Target, peroxiredoxin from Candidatus Poseidoniales: MANDRTIVRLSESIGNRVVLAFYPAAFTGVCTKEMCTFTDSMTRLEVAEAEIFGISVDSIFANAAFSDANELGFPLLSDTNREATEAYGIAIPFVMPGYIASQRAIFVIDPNGIIGYSWVADNPGQEPDYDAVIAYCES

Starting nanobody, numbered sequentially: EVQLVESGGGLVQAGGSLRLSCAASGSIFRRNYMGWYRQAPGKQRVVVASINSKGTAYYSNSVKGRFTISRDNAKNTVYLQMNSLKPEDTAVYYCWLRNRGPPKYWGQGTQVTVSS

Modelled complex:
């Protein structure tokens, strides 16, 4: 399970920037493309000494299947009780009544625990600027 | 778990070349990342290069154009070809591997000394 305090403590503990890539749901087209694109950029993130985590409200079982099916190169965190989603202010109604998910968003937490880069999509189909995110981690 | 054994370090004159090797064994995922860090005397360990299992590589600015990382997936071995070596490249070079996320597994390190 993921939440804002746990993620901040992880960044401070690791001593590296942490990229949080929120997305609405595993196995949807844009979410799959986004996670695979970040996977393809992992060698660049490694050289920038940045960690990346995908975050959604999916269960740990759905995340395991999603990661395995797409050979994702970084961990997926389960925000099933929406603690992180709500703390970051990105909860959205999604696809059906009662289904609250995380809007697509990128937050980069600097080692001091402060958000140094943020982007929130206007709609779930909008992709982040991958190069901008990675360039921030390189600076 | 994962074990890493580096080799190929040594003493070389400035402008020379060395090739480091690192053989990995243990619980290695098909999709994984390997790379090199180095630590100069009195300094923090810093990144040199990373490579994924498909061969896509990335380099720190200090070594771009001089160093080449490559790998042999059949042997789970990563290589670092170091050309145009400078005294500033003197360090202990550590191989690392990560499967999907933290932690990285580290080798014991191999000394590279570049004399002027």
């Amino acid at each position: 399970m993921a939440n804002d305090r746990t993620i901040v403590r992880l960044s401070e503990s690791i001593g590296n920037r942490v990229v949080l890539a929120f997305y609405p749901a595993a196995f949807t087209g844009v979410c799959t493309k986004e996670m695979c694109t970040f996977t393809d950029s992992m060698t660049r993130l490694e050289v920038a000494e940045a960690e990346i985590f995908g975050i959604s409200v999916d269960s740990i079982f759905a995340n395991a299947a999603f990661s395995d099916a797409n050979e994702l190169g970084f961990p997926l965190l389960s925000d099933t009780n929406r603690e992180a989603t709500e703390a970051y202010g990105i909860a959205i109604p999604f696809v059906m009544p009662g289904y609250i998910a995380s809007q697509r968003a990128i937050f980069v937490i600097d080692p001091n625990g402060i958000i140094g880069y943020s982007w929130v999509a206007d709609n779930p189909g909008q992709e982040p600027d991958y190069d901008a995110v990675i360039a921030y981690c390189e600076s | 778990e994962v074990q890493l054994v580096e080799s190929g370090g040594g003493l070389v004159q400035a402008g020379g070349s060395l090739r480091l090797s690192c053989a990995a064994s243990g619980s290695i995922f098909r999709r994984n990342y390997m790379g090199w860090y180095r630590q100069a005397p009195g300094k923090q360990r810093v990144v040199v290069a990373s490579i994924n299992s498909k061969g896509t590589a990335y380099y720190s600015n200090s070594v771009k154009g001089r160093f080449t990382i490559s790998r042999d997936n059949a042997k789970n071995t990563v290589y670092l070809q170091m050309n145009s070596l400078k005294p500033e490249d003197t360090a202990v070079y550590y191989c690392w591997l990560r499967n999907r996320g933290p932690p990285k597994y580290w080798g014991q390190g191999t000394q590279v000394t570049v004399s002027s």

Every structure and binding outcome here is a computational prediction, not a measurement.

## Round 1

Q: The binder's CDR2 residues Ser50 and Asn52 pack against target Thr43, while Pro102 in CDR3 grazes target Glu51 and Pro75. Is binding lost with S50N, N52D and P102Y?

A: Yes, predicted binding declines sharply. No reliable pose emerges, so contacts cannot single out a cause.

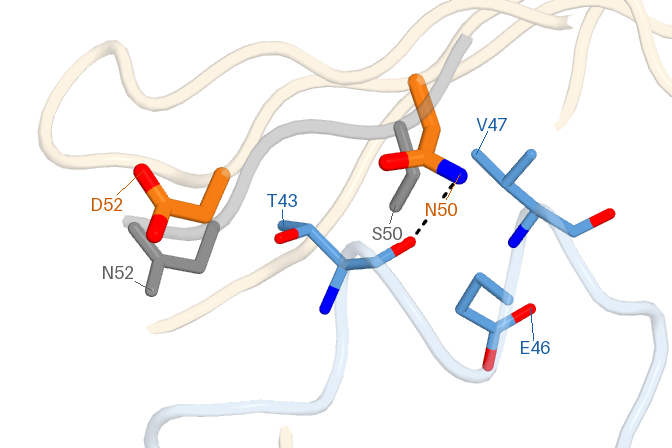
S50N and N52D near target Thr43, Glu46 and Val47, with old side chains gray, new ones orange and target residues blue. Here and below, any dashes link polar atoms that lie close in one sampled model; the text goes by what most predictions agree on, which may be fewer bonds.

## Round 2

Q: Tyr33 in CDR1 rests on target Met42 and Gly73, and Tyr59 in CDR2 brushes target Val47. Could Y33F and Y59V give the binder a tighter hold?

A: No, the predicted hold is far looser. Each mutation removes a hydroxyl, but the placement is too uncertain to show whether that matters.

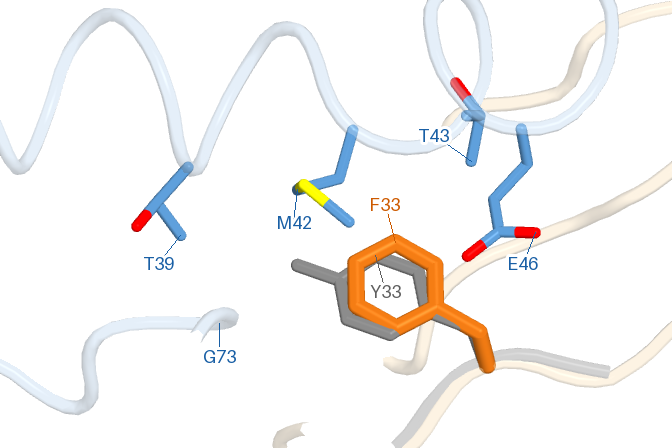
Y33F, overlaid on the earlier pose, near target Met42 and Gly73.

## Round 3

Q: Tyr33 covers target Met42 and Gly73, while Arg98 in CDR3 forms salt bridges with target Glu46 and Glu51. True or false: Y33L and R98L would cost the binder some binding.

A: True, much of the predicted binding is lost, along with any dependable pose. Losing an aromatic ring or a charge partner for the glutamates could be responsible.

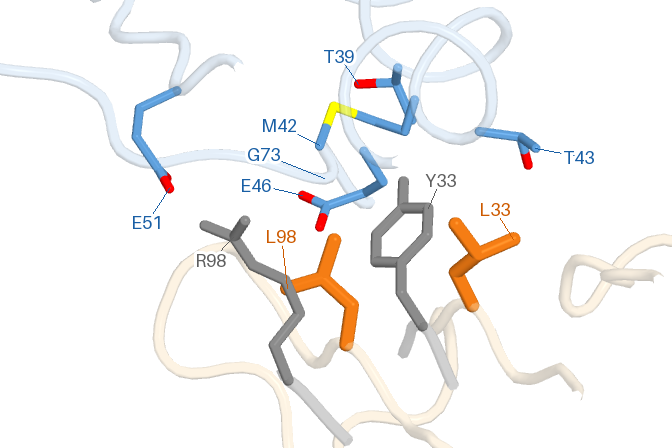
Y33L and R98L near target Met42, Glu46 and Glu51.

## Round 4

Q: In CDR3, Arg100 pairs with target Asp68 and hydrogen-bonds to target Ser67 and, backbone to backbone, Phe74. Lys104 pairs with target Glu46. Would R100Q and K104H be a step backward?

A: Yes, predicted binding worsens greatly, and the binder finds no convincing position. Glutamine and mostly neutral histidine probably suit this acidic surface poorly.

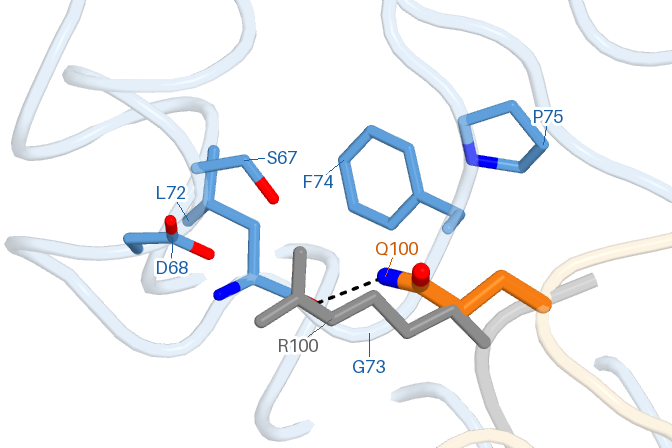
R100Q near target Ser67, Asp68 and Phe74.

## Round 5

Q: Tyr58 in CDR2 lies against target Thr43, Arg44 and Val47, and Lys104 bridges to target Glu46. Is binding lost with Y58L and K104S?

A: Yes, predicted binding falls steeply, leaving the pose unresolved. Removing the lysine's charge is again a suspect, though neither mutation is tested alone.

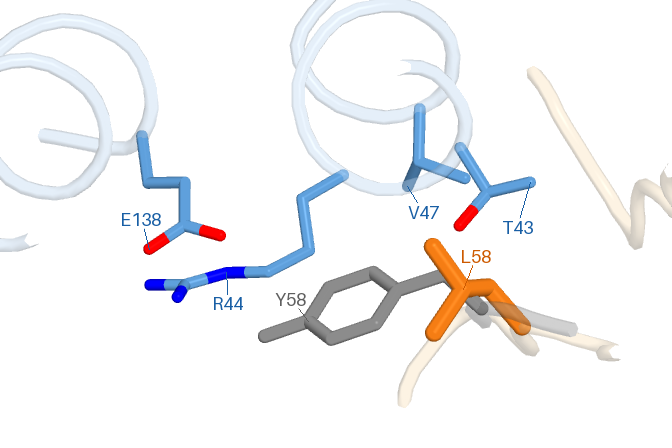
Y58L near target Thr43, Arg44 and Val47.

## Round 6

Q: Arg31 in CDR1 packs and pairs with target Glu71. In CDR3, Trp96 leans on target Glu46, and Arg98 bridges to target Glu46 and Glu51. Could R31Y, W96H and R98N tighten the hold?

A: No, the modelled hold is looser, with no trustworthy pose. Lost positive charge and a smaller ring at position 96 may both contribute.

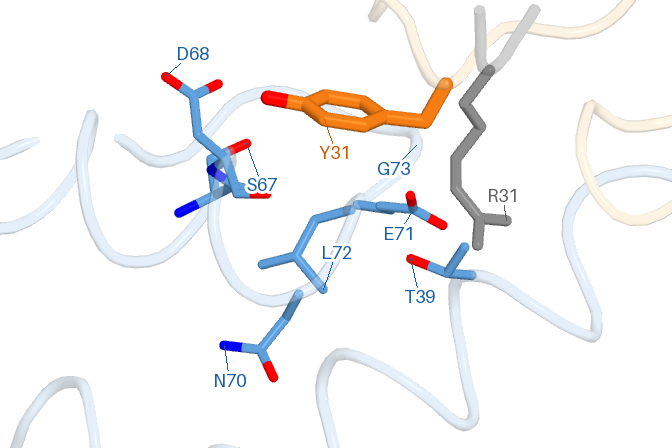
R31Y near target Thr39 and Glu71.

## Round 7

Q: Binder Arg31 and Arg100 pair with target Glu71 and Asp68 respectively, while Tyr59 skims target Val47. True or false: R31Y, Y59D and R100H would cost binding.

A: True, the predicted loss is large, and no clear pose remains. Removing arginines while adding aspartate plausibly weakens attraction to the acidic target.

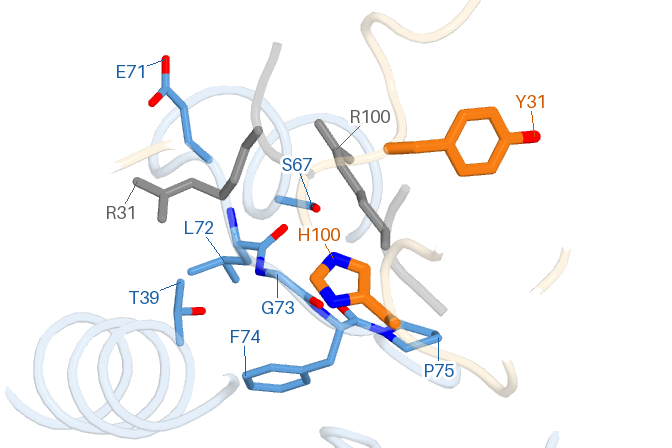
R100H and R31Y, overlaid on the earlier pose, near target Ser67, Glu71 and Phe74.

## Round 8

Q: Binder Tyr33 sits on target Met42 and Gly73, and Pro102 lightly touches target Glu51 and Pro75. Would Y33F with P102Y be a step backward?

A: No, it is a large predicted step forward, and this pair becomes the running best. Phe33 keeps the same partners, Tyr102 has no stable contact, and binder Arg31 moves its salt bridge from target Glu71 to Asp40.

Phenylalanine may suit the nonpolar patch, and replacing proline may relax CDR3, but the credit cannot be divided. Each mutation appeared earlier in a losing combination, so context matters.

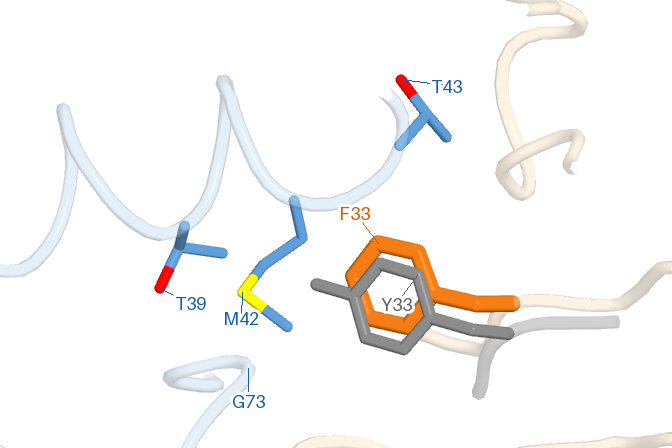
Y33F near target Thr39, Met42, Thr43 and Gly73.

## Round 9

Q: Binder Phe33 packs against target Met42 and Gly73, whereas Pro103 in CDR3 has no lasting contact. Is binding lost with F33E and P103A?

A: Yes, predicted binding declines heavily. The pose shifts, Glu33 hydrogen-bonds to target Thr43, and Ala103 still makes no steady contact. Binder Asn52 leaves target Thr43, while binder Phe29 reaches target Glu71. A carboxylate is probably a poor substitute for a ring against methionine.

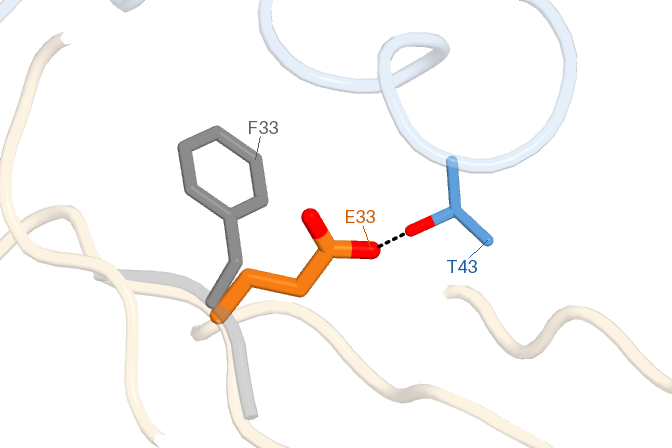
F33E near target Thr43, with the old binder overlaid on the new pose.

## Round 10

Q: Binder Phe33 covers target Met42 and Gly73, Tyr59 grazes target Val47, and Trp96 rests on target Glu46. Could F33S, Y59M and W96N give a tighter hold?

A: No, a much looser hold is expected, and the placement becomes unreliable. Small polar side chains at 33 and 96 likely sacrifice the broad packing that rings provide.

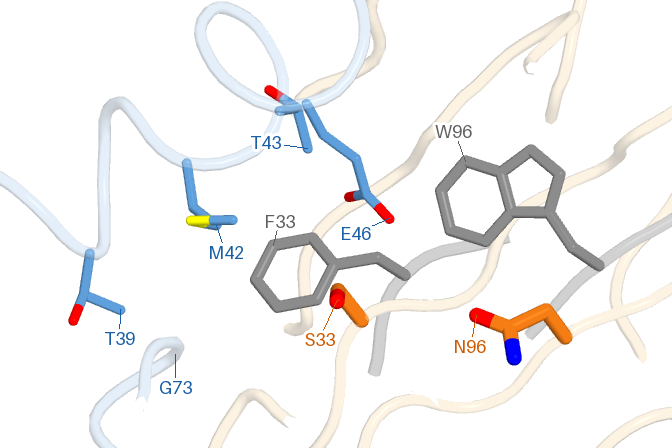
F33S and W96N near target Met42, Glu46 and Gly73.

## Round 11

Q: In CDR2, Ser50 packs on target Thr43, Tyr58 on target Thr43, Arg44 and Val47, and Tyr59 just reaches target Val47. True or false: S50N, Y58G and Y59V would cost binding.

A: False; the design gains predicted binding and becomes the running best. Asn50 hydrogen-bonds to the backbone of target Thr43 and packs against Thr43 and Glu46, while Gly58 and Val59 make only glancing contact. Framework Tyr37 gains a hydrogen bond to target Glu46, although binder Arg98 loses its salt bridges. Removing bulk while lengthening residue 50 may seat CDR2 better on this target helix.

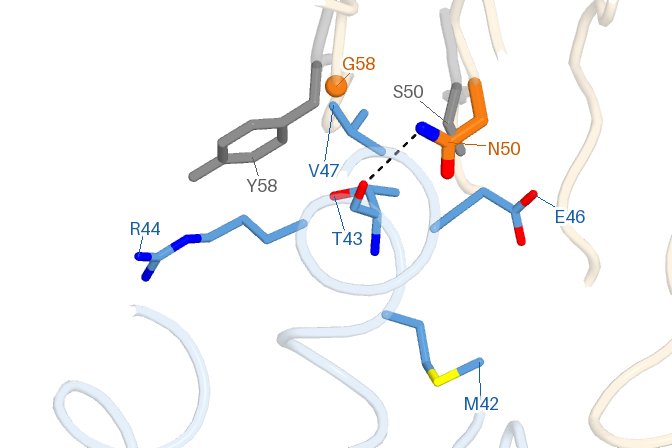
S50N and Y58G near target Thr43, Glu46 and Val47.

## Round 12

Q: Ile51 in CDR2 brushes target Thr43, and Arg100 now pairs with target Asp68 and Glu71. Would I51L and R100H be a step backward?

A: Yes, computed binding worsens. Leu51 remains marginal, while His100 packs on target Leu72 and Gly73 and hydrogen-bonds to the Glu71 backbone. These contacts apparently fail to replace the arginine's salt bridges. Binder Arg31 also switches from target Asp40 back to Glu71.

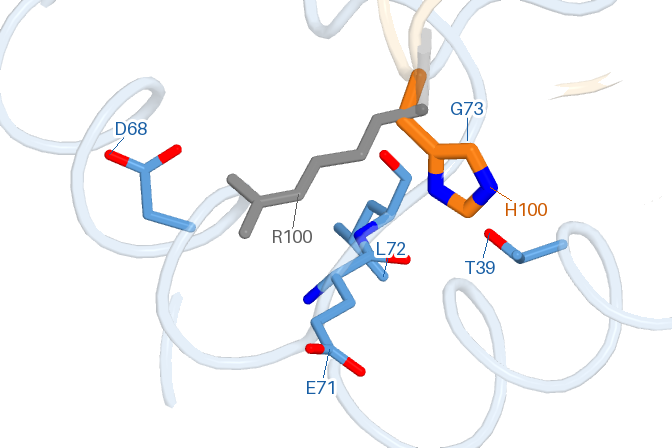
R100H near target Asp68, Glu71, Leu72 and Gly73.

## Round 13

Q: Phe29 in CDR1 has no steady contact, Asn50 engages target Thr43 and Glu46, and Val59 skims target Val47. Is binding lost with F29S, N50S and V59Y?

A: Yes, predicted binding drops sharply. Ser50 keeps the backbone hydrogen bond to target Thr43 but loses the packing, which suggests asparagine's extra size helps. Binder Arg31 also loses its bridge to target Asp40. Ser29 and Tyr59 leave their contacts unchanged, but could affect loop shape.

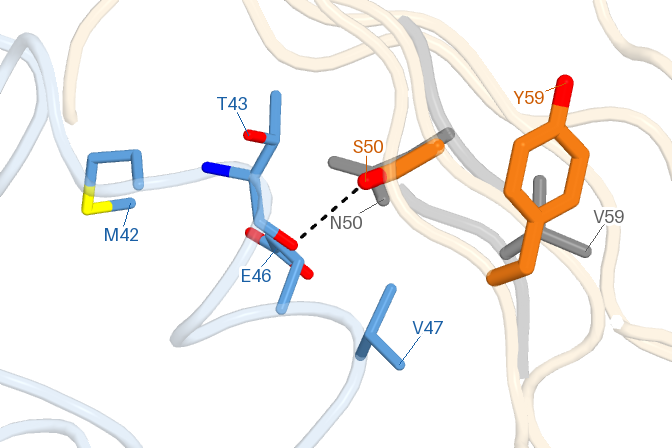
N50S and V59Y near target Thr43, Glu46 and Val47.

## Round 14

Q: Binder Arg31 packs on target Thr39 and Glu71 and bridges to Asp40, which Lys54 in CDR2 grazes. Could R31S and K54P tighten the hold?

A: No, the modelled hold is far looser, with no credible pose. Both mutations remove positive charge near target Asp40, and proline may also distort CDR2.

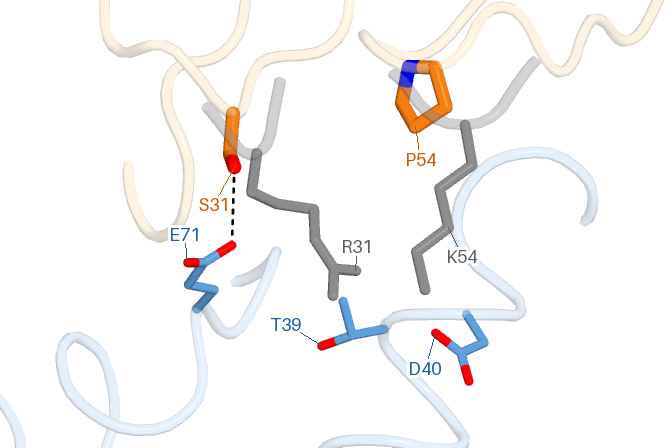
R31S and K54P near target Thr39, Asp40 and Glu71.

## Round 15

Q: Binder Arg31 pairs with target Asp40, Asn50 fits against target Thr43 and Glu46, and Arg100 pairs with target Asp68 and Glu71. True or false: R31D, N50Y and R100P would cost binding.

A: True, predicted binding suffers badly, and the pose is undetermined. Charge reversal at 31, crowding at 50 and lost salt bridges at 100 are all plausible causes.

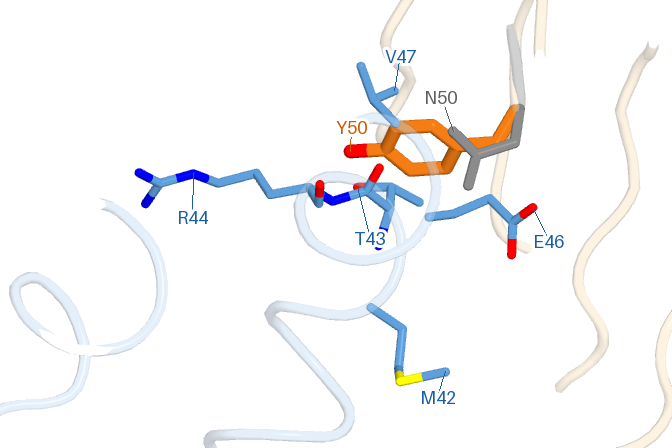
N50Y, overlaid on the earlier pose, near target Thr43, Glu46 and Val47.

## Round 16

Q: Binder Phe33 rests on target Met42 and Gly73, Gly58 grazes target Thr43 and Val47, and Gly101 in CDR3 shares a backbone hydrogen bond with target Leu72. Would F33W, G58N and G101A be a step backward?

A: Yes, predicted binding worsens markedly, even though each position gains contacts. Trp33 adds target Thr39, Asn58 hydrogen-bonds to target Thr43 and packs nearby, and Ala101 adds target Phe74. Framework Val47 loses its packing on target Glu46. The extra bulk may seat the binder less well, but the contacts do not explain so large a decline.

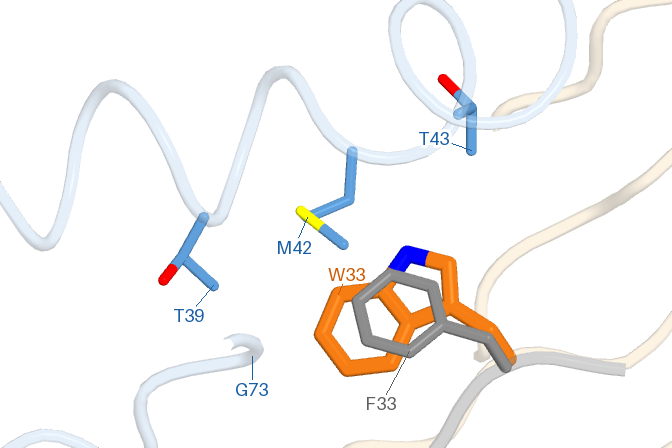
F33W near target Thr39, Met42, Thr43 and Gly73.

## Round 17

Q: Binder Ile51 brushes target Thr43, Asn52 packs against it, and Gly101 bonds to the backbone of target Leu72. Is binding lost with I51A, N52D and G101D?

A: No, predicted binding is gained, making this the running best. Ala51 stays marginal, Asp52 lies near the like-charged target Asp40, and Asp101 trades the backbone bond for a light touch on target Pro75. None of this explains the gain.

The benefit may be indirect: binder Phe33 and Thr56 now pack on target Thr43, and binder Arg98 regains its bridge to target Glu46, though framework Tyr37 loses its bond there.

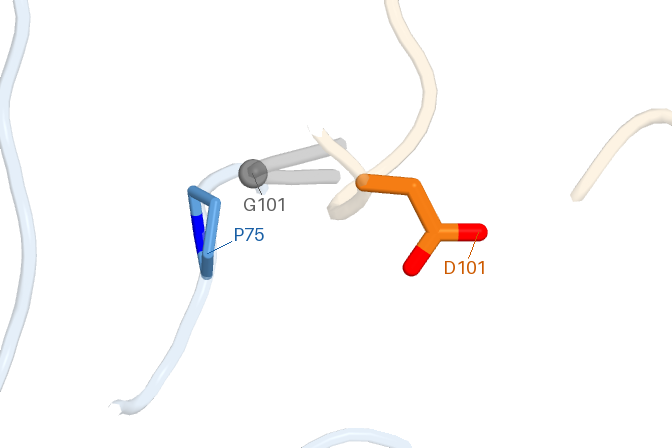
G101D near target Pro75, with the old binder overlaid on the new pose.

## Round 18

Q: Binder Arg31 packs on target Thr39 and Glu71 and pairs with Asp40, while Thr56 in CDR2 rests on target Thr43. Could R31K and T56N give a tighter hold?

A: No, the predicted hold stays similar, and the running best is unchanged. Lys31 keeps the packing but loses the salt bridge, and Asn56 only brushes target Asp40 and Thr43. Binder Arg98 loses its bridges too. Compensation may come from binder Lys54 pairing with target Asp40 and Tyr37 bonding to target Glu46.

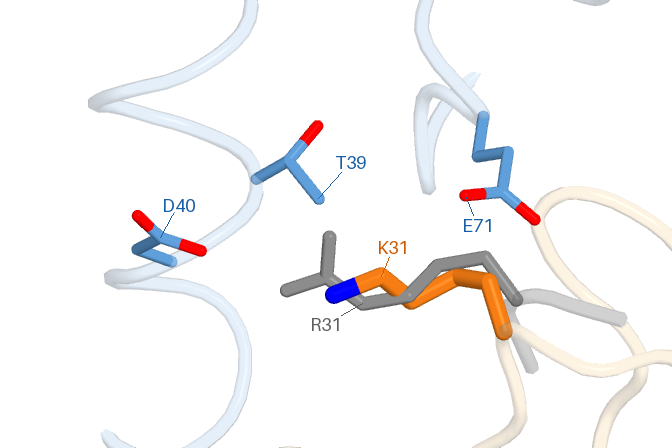
R31K near target Thr39, Asp40 and Glu71.

## What this target wants

The overall best comes from round 17: EVQLVESGGGLVQAGGSLRLSCAASGSIFRRNFMGWYRQAPGKQRVVVANADSKGTAGVSNSVKGRFTISRDNAKNTVYLQMNSLKPEDTAVYYCWLRNRDYPKYWGQGTQVTVSS

It carries Y33F, S50N, I51A, N52D, Y58G, Y59V, G101D and P102Y, and is predicted to bind far better than the start, with a confidently modelled interface.

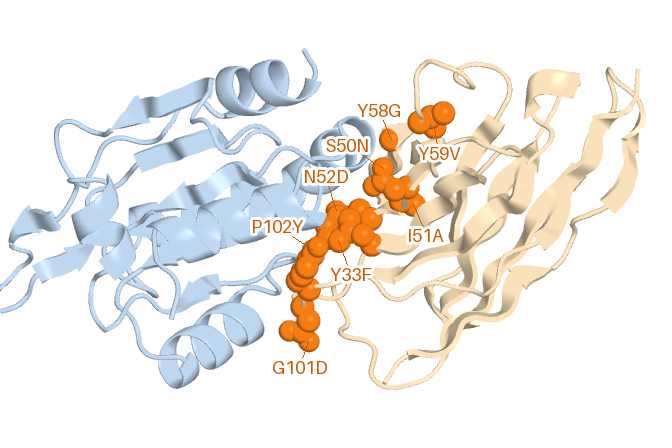
The final complex, with the target pale blue, the binder pale orange and side chains that differ from the start as orange spheres.

The predictions favor long, positive side chains facing the target's acids: Arg30 at Glu71, Arg31 at Asp40, Arg100 at Asp68, and Arg98 and Lys104 at Glu46 and Glu51. Lysine appears tolerable at binder position 31.

For packing, they favor binder Phe33 over target Thr39, Met42 and Thr43, and Trp96 against target Glu46. In the final model, binder Tyr102 also rests on target Ile14, Glu51 and Phe53, while framework Tyr37 and Val47 meet target Glu49. In CDR2, the preferred combination puts Asn50 and Thr56 against target Thr43, with glycine at 58 and valine at 59.

The predictions argue against stripping the interface's positive charges, placing small or charged residues at 33, shrinking Trp96, or adding bulk merely to make more contacts. Added aspartates can be tolerated, as at 52 and 101. Since every round combines mutations, these preferences are firmer for the combinations than for any single residue.